Engineer: The target is a DUF3143 domain-containing protein from Cyanobacteriota, possibly just one domain of it. Its sequence is: MATLPPAPTPLYNHPLPALEAWLRQLGASQSRSNVAHWDLHRPEWSARIEMEVEELRVSWHQEGRTTARQFPYGLSRADVEAAILAGP

The binder is an antibody Fv with these starting chains: VH: QVQLVQSGAEVKKPGSSVKVSCKASGGDLSFLLFSWVRQAPGQGLEYLGWIDLYDGNTKYNEKFKGRVTITADKSTSTAYMELSSLRSEDTAVYYCARTKPLMGNYGVLIDYWGQGTMVTVSS VL: DVVMTQSPLSLPVTLGQPASISCRSSQSLVNSFGITLLYWFQQRPGQSPRRLIYKASDLDSGVPDRFSGSGSGTDFTLKISRVEAEDVGVYYCMQAIQEPPTFGQGTKLEIK

Modelled complex:
Amino acid sequence: MATLPPAPTPLYNHPLPALEAWLRQLGASQSRSNVAHWDLHRPEWSARIEMEVEELRVSWHQEGRTTARQFPYGLSRADVEAAILAGP
Amino acid sequence: QVQLVQSGAEVKKPGSSVKVSCKASGGDLSFLLFSWVRQAPGQGLEYLGWIDLYDGNTKYNEKFKGRVTITADKSTSTAYMELSSLRSEDTAVYYCARTKPLMGNYGVLIDYWGQGTMVTVSS
Amino acid sequence: DVVMTQSPLSLPVTLGQPASISCRSSQSLVNSFGITLLYWFQQRPGQSPRRLIYKASDLDSGVPDRFSGSGSGTDFTLKISRVEAEDVGVYYCMQAIQEPPTFGQGTKLEIK
């Protein structure tokens, strides 16, 4: 199991394998059609997480509604994780 | 959009130091990373380093190691660059720029620039 | 450090004619996702630089479509299909594949 940096560490200080391990630990699955896309399913919503070079993009889908947010890699992993898991 | 406002022009003697400020306002300030870049008269652009305002993490161009110090004041959203032991070849416009760190420890992107601060070093 | 080399360094162009600026890197600018981390900036006289093109070929918001970028690997080109008076200035390529970010020497575009 890859060791993650401490949770307050900004995302830009996570090498790619650490970012991927983090998304797997959240319960997200890597997309077959695009290795930079990750899908997270929760009972009340789902999310697409896109690892773009300049930002992490998250799209939540709930009850036919889509909400999107972009997270600069300057933000801490703890803050981004909390924002993703809070849902739409 | 974010605005970057730098301190005014400076005239300095060789051997002294200069400290330039860069204040961010407006736009999305949820994170702030600043880069410093300089441009000597008639010359190209030269990268000095960057600072993460919130945790104080810095990266320097090794060419300037020991002469440049980049600091920040989180409460005022302001970054500072101090260059010591000034020489005439340090005469340049000094820019701060908002910086997007890239995924996976690649590098940084400079996406929005301040107005520049002219620093003149003359004896 | 990655060395970025531009040509030409001076580019006089007749109004309405095309312009082409070359940039070469000392190593590949392609990351592990296949994305090219090459950027073009425009610096108009008396102004700070402005981003024109990111990822080698993508136009930044508000950039006229007469600008285009192309290339991959180590050889890149910025083109202006029809030069206008406001295009006067110095153009820089920049790599963001590794620290420190580095720039080409600049290409001064002038109307002649």

Where is the site?

Analyst: It spans target loops around Y12, V53 and Y73, with neighbouring helix and strand residues. I call binder residues heavy or light, numbered sequentially along each chain; residues without a chain label are the target's. The structures, and whether a change strengthens, weakens or maintains binding, are computed rather than measured.

Engineer: With the starting design as the current lead, what does heavy L33Q/N57D do?

Analyst: Predicted affinity is much lower. Heavy L33 in CDR-H1 and heavy N57 in CDR-H2 both lie lightly against Y12, the latter also near N13. Added polarity and charge may suit that ring poorly, but the variant has no reliable bound model, and the substitutions cannot be separated.

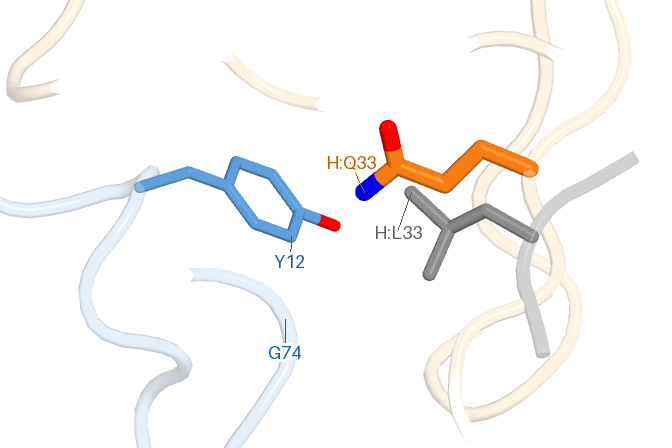
Heavy L33Q is shown with the old side chain in gray, the new one in orange, and target Y12 and G74 in blue. Each close-up shows one of several predicted models, with close polar atoms joined by dashes; the discussion ignores those that don't recur across predictions.

Engineer: What about heavy F31Y/N57M?

Analyst: Predicted affinity is essentially unchanged, so the current lead stays. At heavy 31, in CDR-H1, tyrosine rests on P72 and G74 as phenylalanine does, and heavy M57 only grazes Y12 and N13, like the asparagine. Neither finds a new partner.

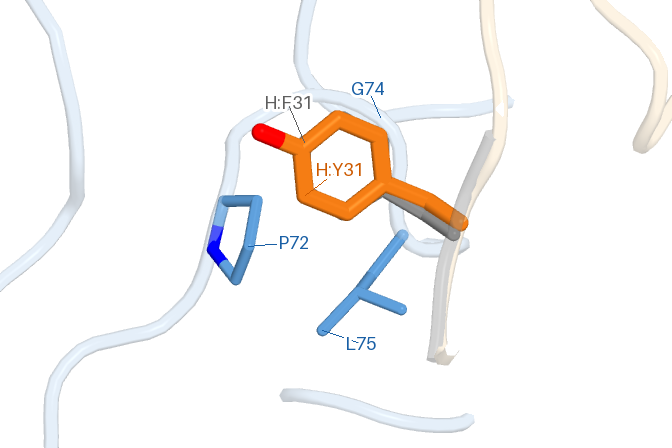
Heavy F31Y is shown with target P72, G74 and L75.

Engineer: And heavy W50Y/G104F?

Analyst: This variant has lower predicted affinity. Heavy W50 in CDR-H2 lies against Y12, while heavy G104 in CDR-H3 skims Y12, H14, P15, L16 and L19. A smaller ring may cover Y12 less well, or phenylalanine may not fit where glycine does. Without a dependable structure, both remain guesses.

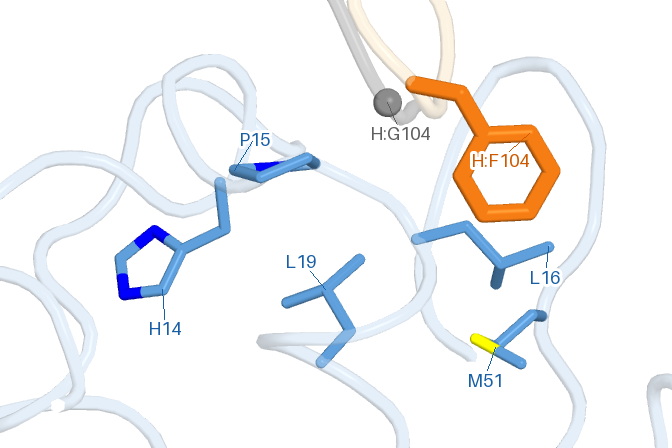
Heavy G104F appears beside target H14, P15, L16, L19 and M51.

Engineer: How does heavy F31H fare?

Analyst: Predicted affinity stays about level, and the substitution is not kept. Histidine contacts G74 and L75 instead of P72 and G74, and light R51 loses its salt bridge to E54. Heavy 31 seems to accept rings of differing polarity.

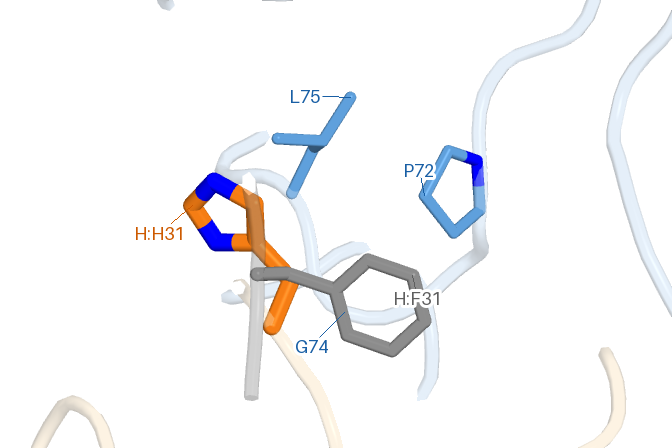
Heavy F31H is drawn with target P72, G74 and L75.

Engineer: What happens with heavy L102Y?

Analyst: It gives far lower predicted affinity. Heavy L102 in CDR-H3 sits against V53 and E54. The variant cannot be placed on the target with confidence, but a longer, rigid ring plausibly fails to fit a space that suits branched leucine.

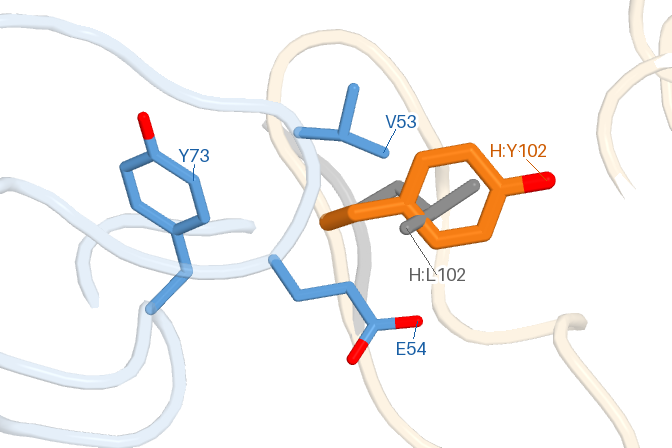
Heavy L102Y is shown near target V53, E54 and Y73.

Engineer: And heavy S30F, in CDR-H1?

Analyst: Predicted affinity is lower. The serine only brushes L75, and there is no trustworthy model of the phenylalanine variant, so the contacts do not explain the loss.

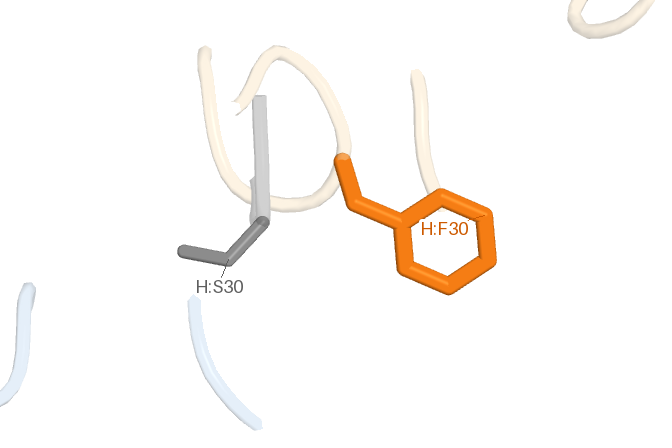
Heavy S30F is shown with no target residue close enough to draw.

Engineer: What does heavy F31H/M103P give?

Analyst: Lower predicted affinity. Heavy F31H alone is neutral, which points to the proline. Heavy M103 in CDR-H3 nestles among L19, M51, V53 and Y73, and its backbone hydrogen-bonds to that of V53. Proline has neither methionine's reach nor a backbone NH, so it could disturb both roles, though its bound arrangement is uncertain.

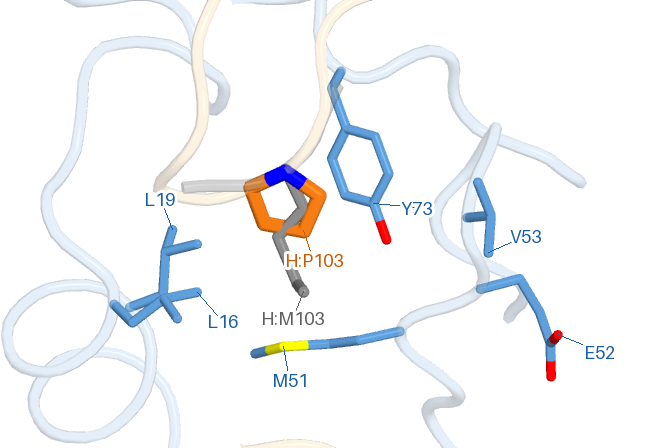
Heavy M103P appears with target L19, M51, V53 and Y73.

Engineer: How about light F33Y/I35Y, in CDR-L1?

Analyst: Predicted affinity is much higher, and this becomes the current lead. Light F33 contacts L16 and A36; tyrosine keeps those, adds V35 and M51, and hydrogen-bonds to E20 and Q30. Light I35 contacts V53; tyrosine also reaches A36 and E52 and hydrogen-bonds to the M51 backbone. Heavy M103 gives up L19. Tyrosine probably suits this surface because its ring covers nonpolar groups while its hydroxyl meets polar ones, though neither substitution can be credited alone.

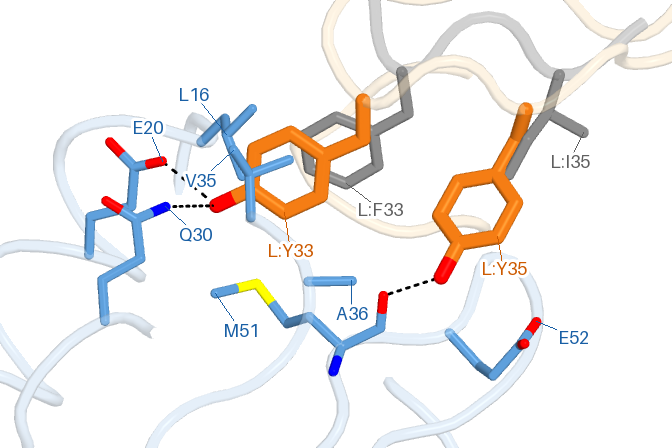
Light F33Y/I35Y is shown with target L16, E20, Q30, V35, A36, M51 and E52.

Engineer: On that background, what does heavy M103W with light Y35W do?

Analyst: Predicted affinity comes out lower. Heavy W103 gains L16, L19 and a hydrogen bond to Y73, but loses V53, including the backbone pairing. Light W35 lies against M51, E52 and V53 without the hydrogen bond to M51. Nearby, heavy G104 gains a backbone bond to H14, while heavy L102 leaves E54 and light L37 leaves V53. The new contacts apparently do not repay those displaced, and either tryptophan could be responsible.

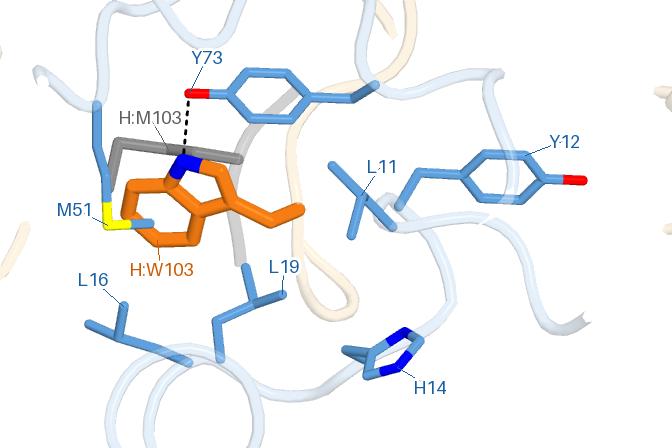
Heavy M103W is drawn among target Y12, H14, L16, L19, M51 and Y73.

Engineer: And light Y33M/Y54V?

Analyst: That pair has much lower predicted affinity. Light M33 retains contact with L16, V35, A36 and M51 but lacks the hydrogen bonds to E20 and Q30. Light 54, in the framework, hardly meets E54 as either residue. The light R51 salt bridge to E54 also disappears, as does heavy P101's contact with Y73. The lost polar bonds are a plausible cause, but neither substitution is isolated.

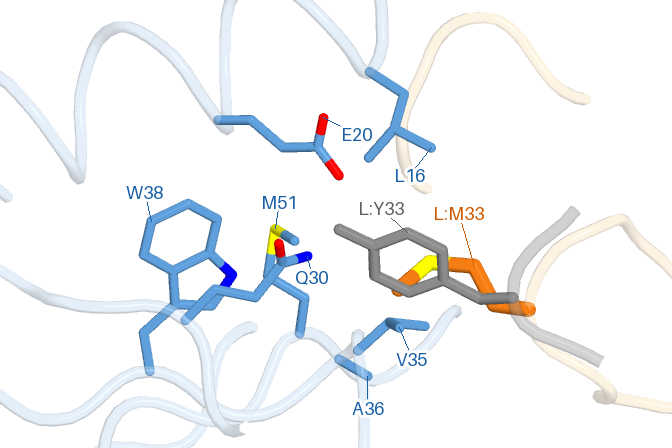
Light Y33M appears with target L16, E20, Q30, V35, A36 and M51.

Engineer: What comes of heavy L109S, in CDR-H3?

Analyst: Predicted affinity is higher, making this the current lead. Leucine presses a nonpolar side chain against E54, whereas serine hydrogen-bonds to it. A small hydroxyl group is probably a better neighbour for the carboxylate. Light Y35 also trades A36 for closer contact with M51, and the gain comes even though heavy K100 loses its salt bridge to E54 in this model.

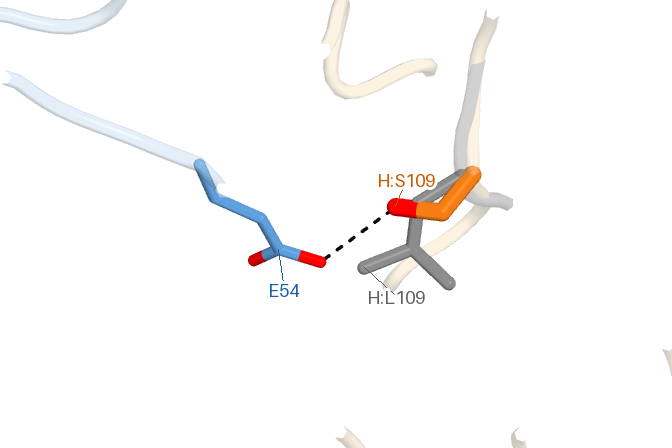
Heavy L109S is shown beside target E54.

Engineer: How does heavy P101L compare?

Analyst: Its predicted affinity is lower. Heavy P101 in CDR-H3 touches both Y12 and Y73, and leucine keeps only Y12. Heavy L33 and heavy D52 also lose their hold on Y12, including the aspartate's hydrogen bond. The compact, rigid proline may help seat Y12 among those residues.

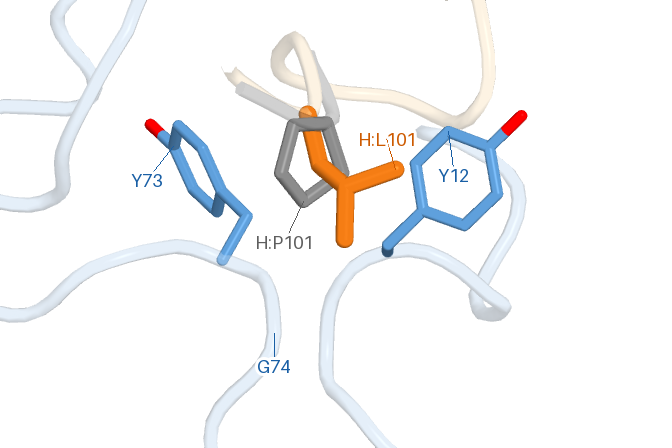
Heavy P101L is drawn with target Y12, Y73 and G74.

Engineer: What about heavy D55F, in CDR-H2?

Analyst: This variant has higher predicted affinity and takes over as the current lead. Aspartate only skirts P10 and Y12, while phenylalanine settles against P10 and S76. Aromatic faces pair well with proline rings, which likely outweighs heavy F31 losing contact with L75.

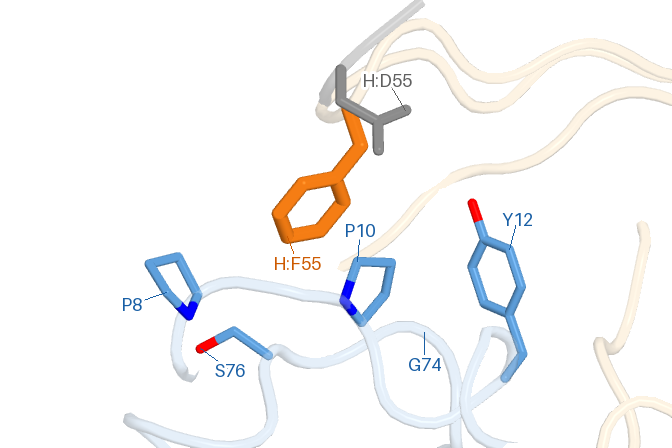
Heavy D55F appears with target P8, P10, Y12, G74 and S76.

Engineer: And heavy S109Y?

Analyst: Predicted affinity is lower. Tyrosine leans on E54 without forming serine's hydrogen bond, and light Y33 fits less closely against E20. A hydroxyl seems useful here only on a side chain short enough to position it.

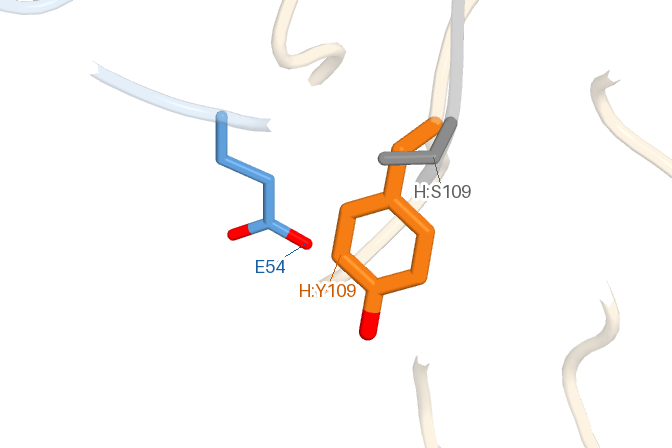
Heavy S109Y is shown next to target E54.

Engineer: What does heavy Y106I/S109K do?

Analyst: It leaves predicted affinity far lower. Heavy K109 replaces serine's hydrogen bond with a salt bridge to E54, but heavy M103 and light Y35 both lose packing against M51. Heavy 106 has no stable target contact before or after. Lysine may crowd the site, or the lost tyrosine may support the shape of CDR-H3. Either way, a new salt bridge does not guarantee a gain.

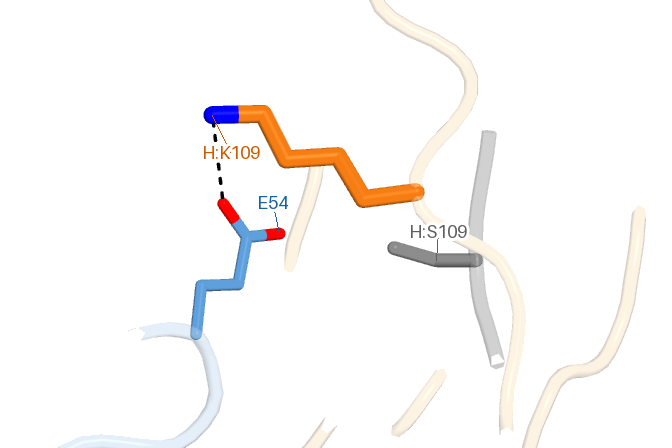
Heavy S109K is drawn beside target E54.

Engineer: And heavy F55L/P101L?

Analyst: Predicted affinity is lower than the current lead's. Heavy L55 keeps P10 but loses S76. Heavy L101 retains both Y12 and Y73 here, yet heavy L33 and heavy D52 again lose packing against Y12. That recurring loss suggests that leucine at heavy 101 unsettles the surroundings of Y12. Since heavy P101L is unfavorable alone, the share due to heavy F55L is unclear.

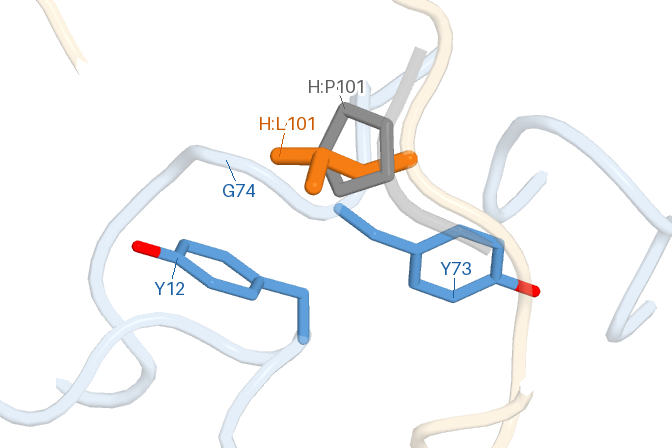
Heavy P101L is shown in this variant with target Y12, Y73 and G74.

Engineer: Which design ranks best overall?

Analyst: The one carrying light F33Y/I35Y and heavy D55F/L109S. Its predicted affinity is much higher than the starting design's, and its interface is modelled with confidence. Its sequences are: VH: QVQLVQSGAEVKKPGSSVKVSCKASGGDLSFLLFSWVRQAPGQGLEYLGWIDLYFGNTKYNEKFKGRVTITADKSTSTAYMELSSLRSEDTAVYYCARTKPLMGNYGVSIDYWGQGTMVTVSS VL: DVVMTQSPLSLPVTLGQPASISCRSSQSLVNSYGYTLLYWFQQRPGQSPRRLIYKASDLDSGVPDRFSGSGSGTDFTLKISRVEAEDVGVYYCMQAIQEPPTFGQGTKLEIK

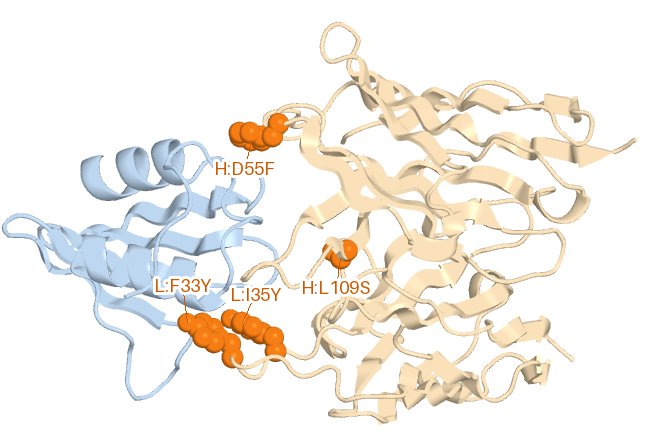
The whole final complex is shown with the target in pale blue, the binder in pale orange, and side chains that differ from the start as orange spheres.

Engineer: So what does this target want from a binder?

Analyst: The predictions favor tyrosines together at light 33 and 35, covering the surface from L16 to V53 while hydrogen-bonding to E20, Q30 and the M51 backbone. Beside E54, they favor a small hydrogen-bonding residue, serine, at heavy 109, with heavy K100 and light R51 supplying salt bridges in the final model. At heavy 55, they favor an aromatic ring against P10.

They also favor keeping heavy P101, L102 and M103, which fit against Y12, Y73 and V53 and pair with the V53 backbone, along with heavy L33, W50, D52 and N57 around Y12. Heavy 31 tolerates phenylalanine, tyrosine or histidine.

The predictions argue against large rings at heavy 30, 102 and 109, and against leucine at heavy 101. Less certainly, because the substitutions come in pairs, they disfavor proline or tryptophan at heavy 103, bulk at heavy 104, lysine at heavy 109, and replacing either CDR-L1 tyrosine with a residue that keeps similar packing but drops the hydrogen bonds.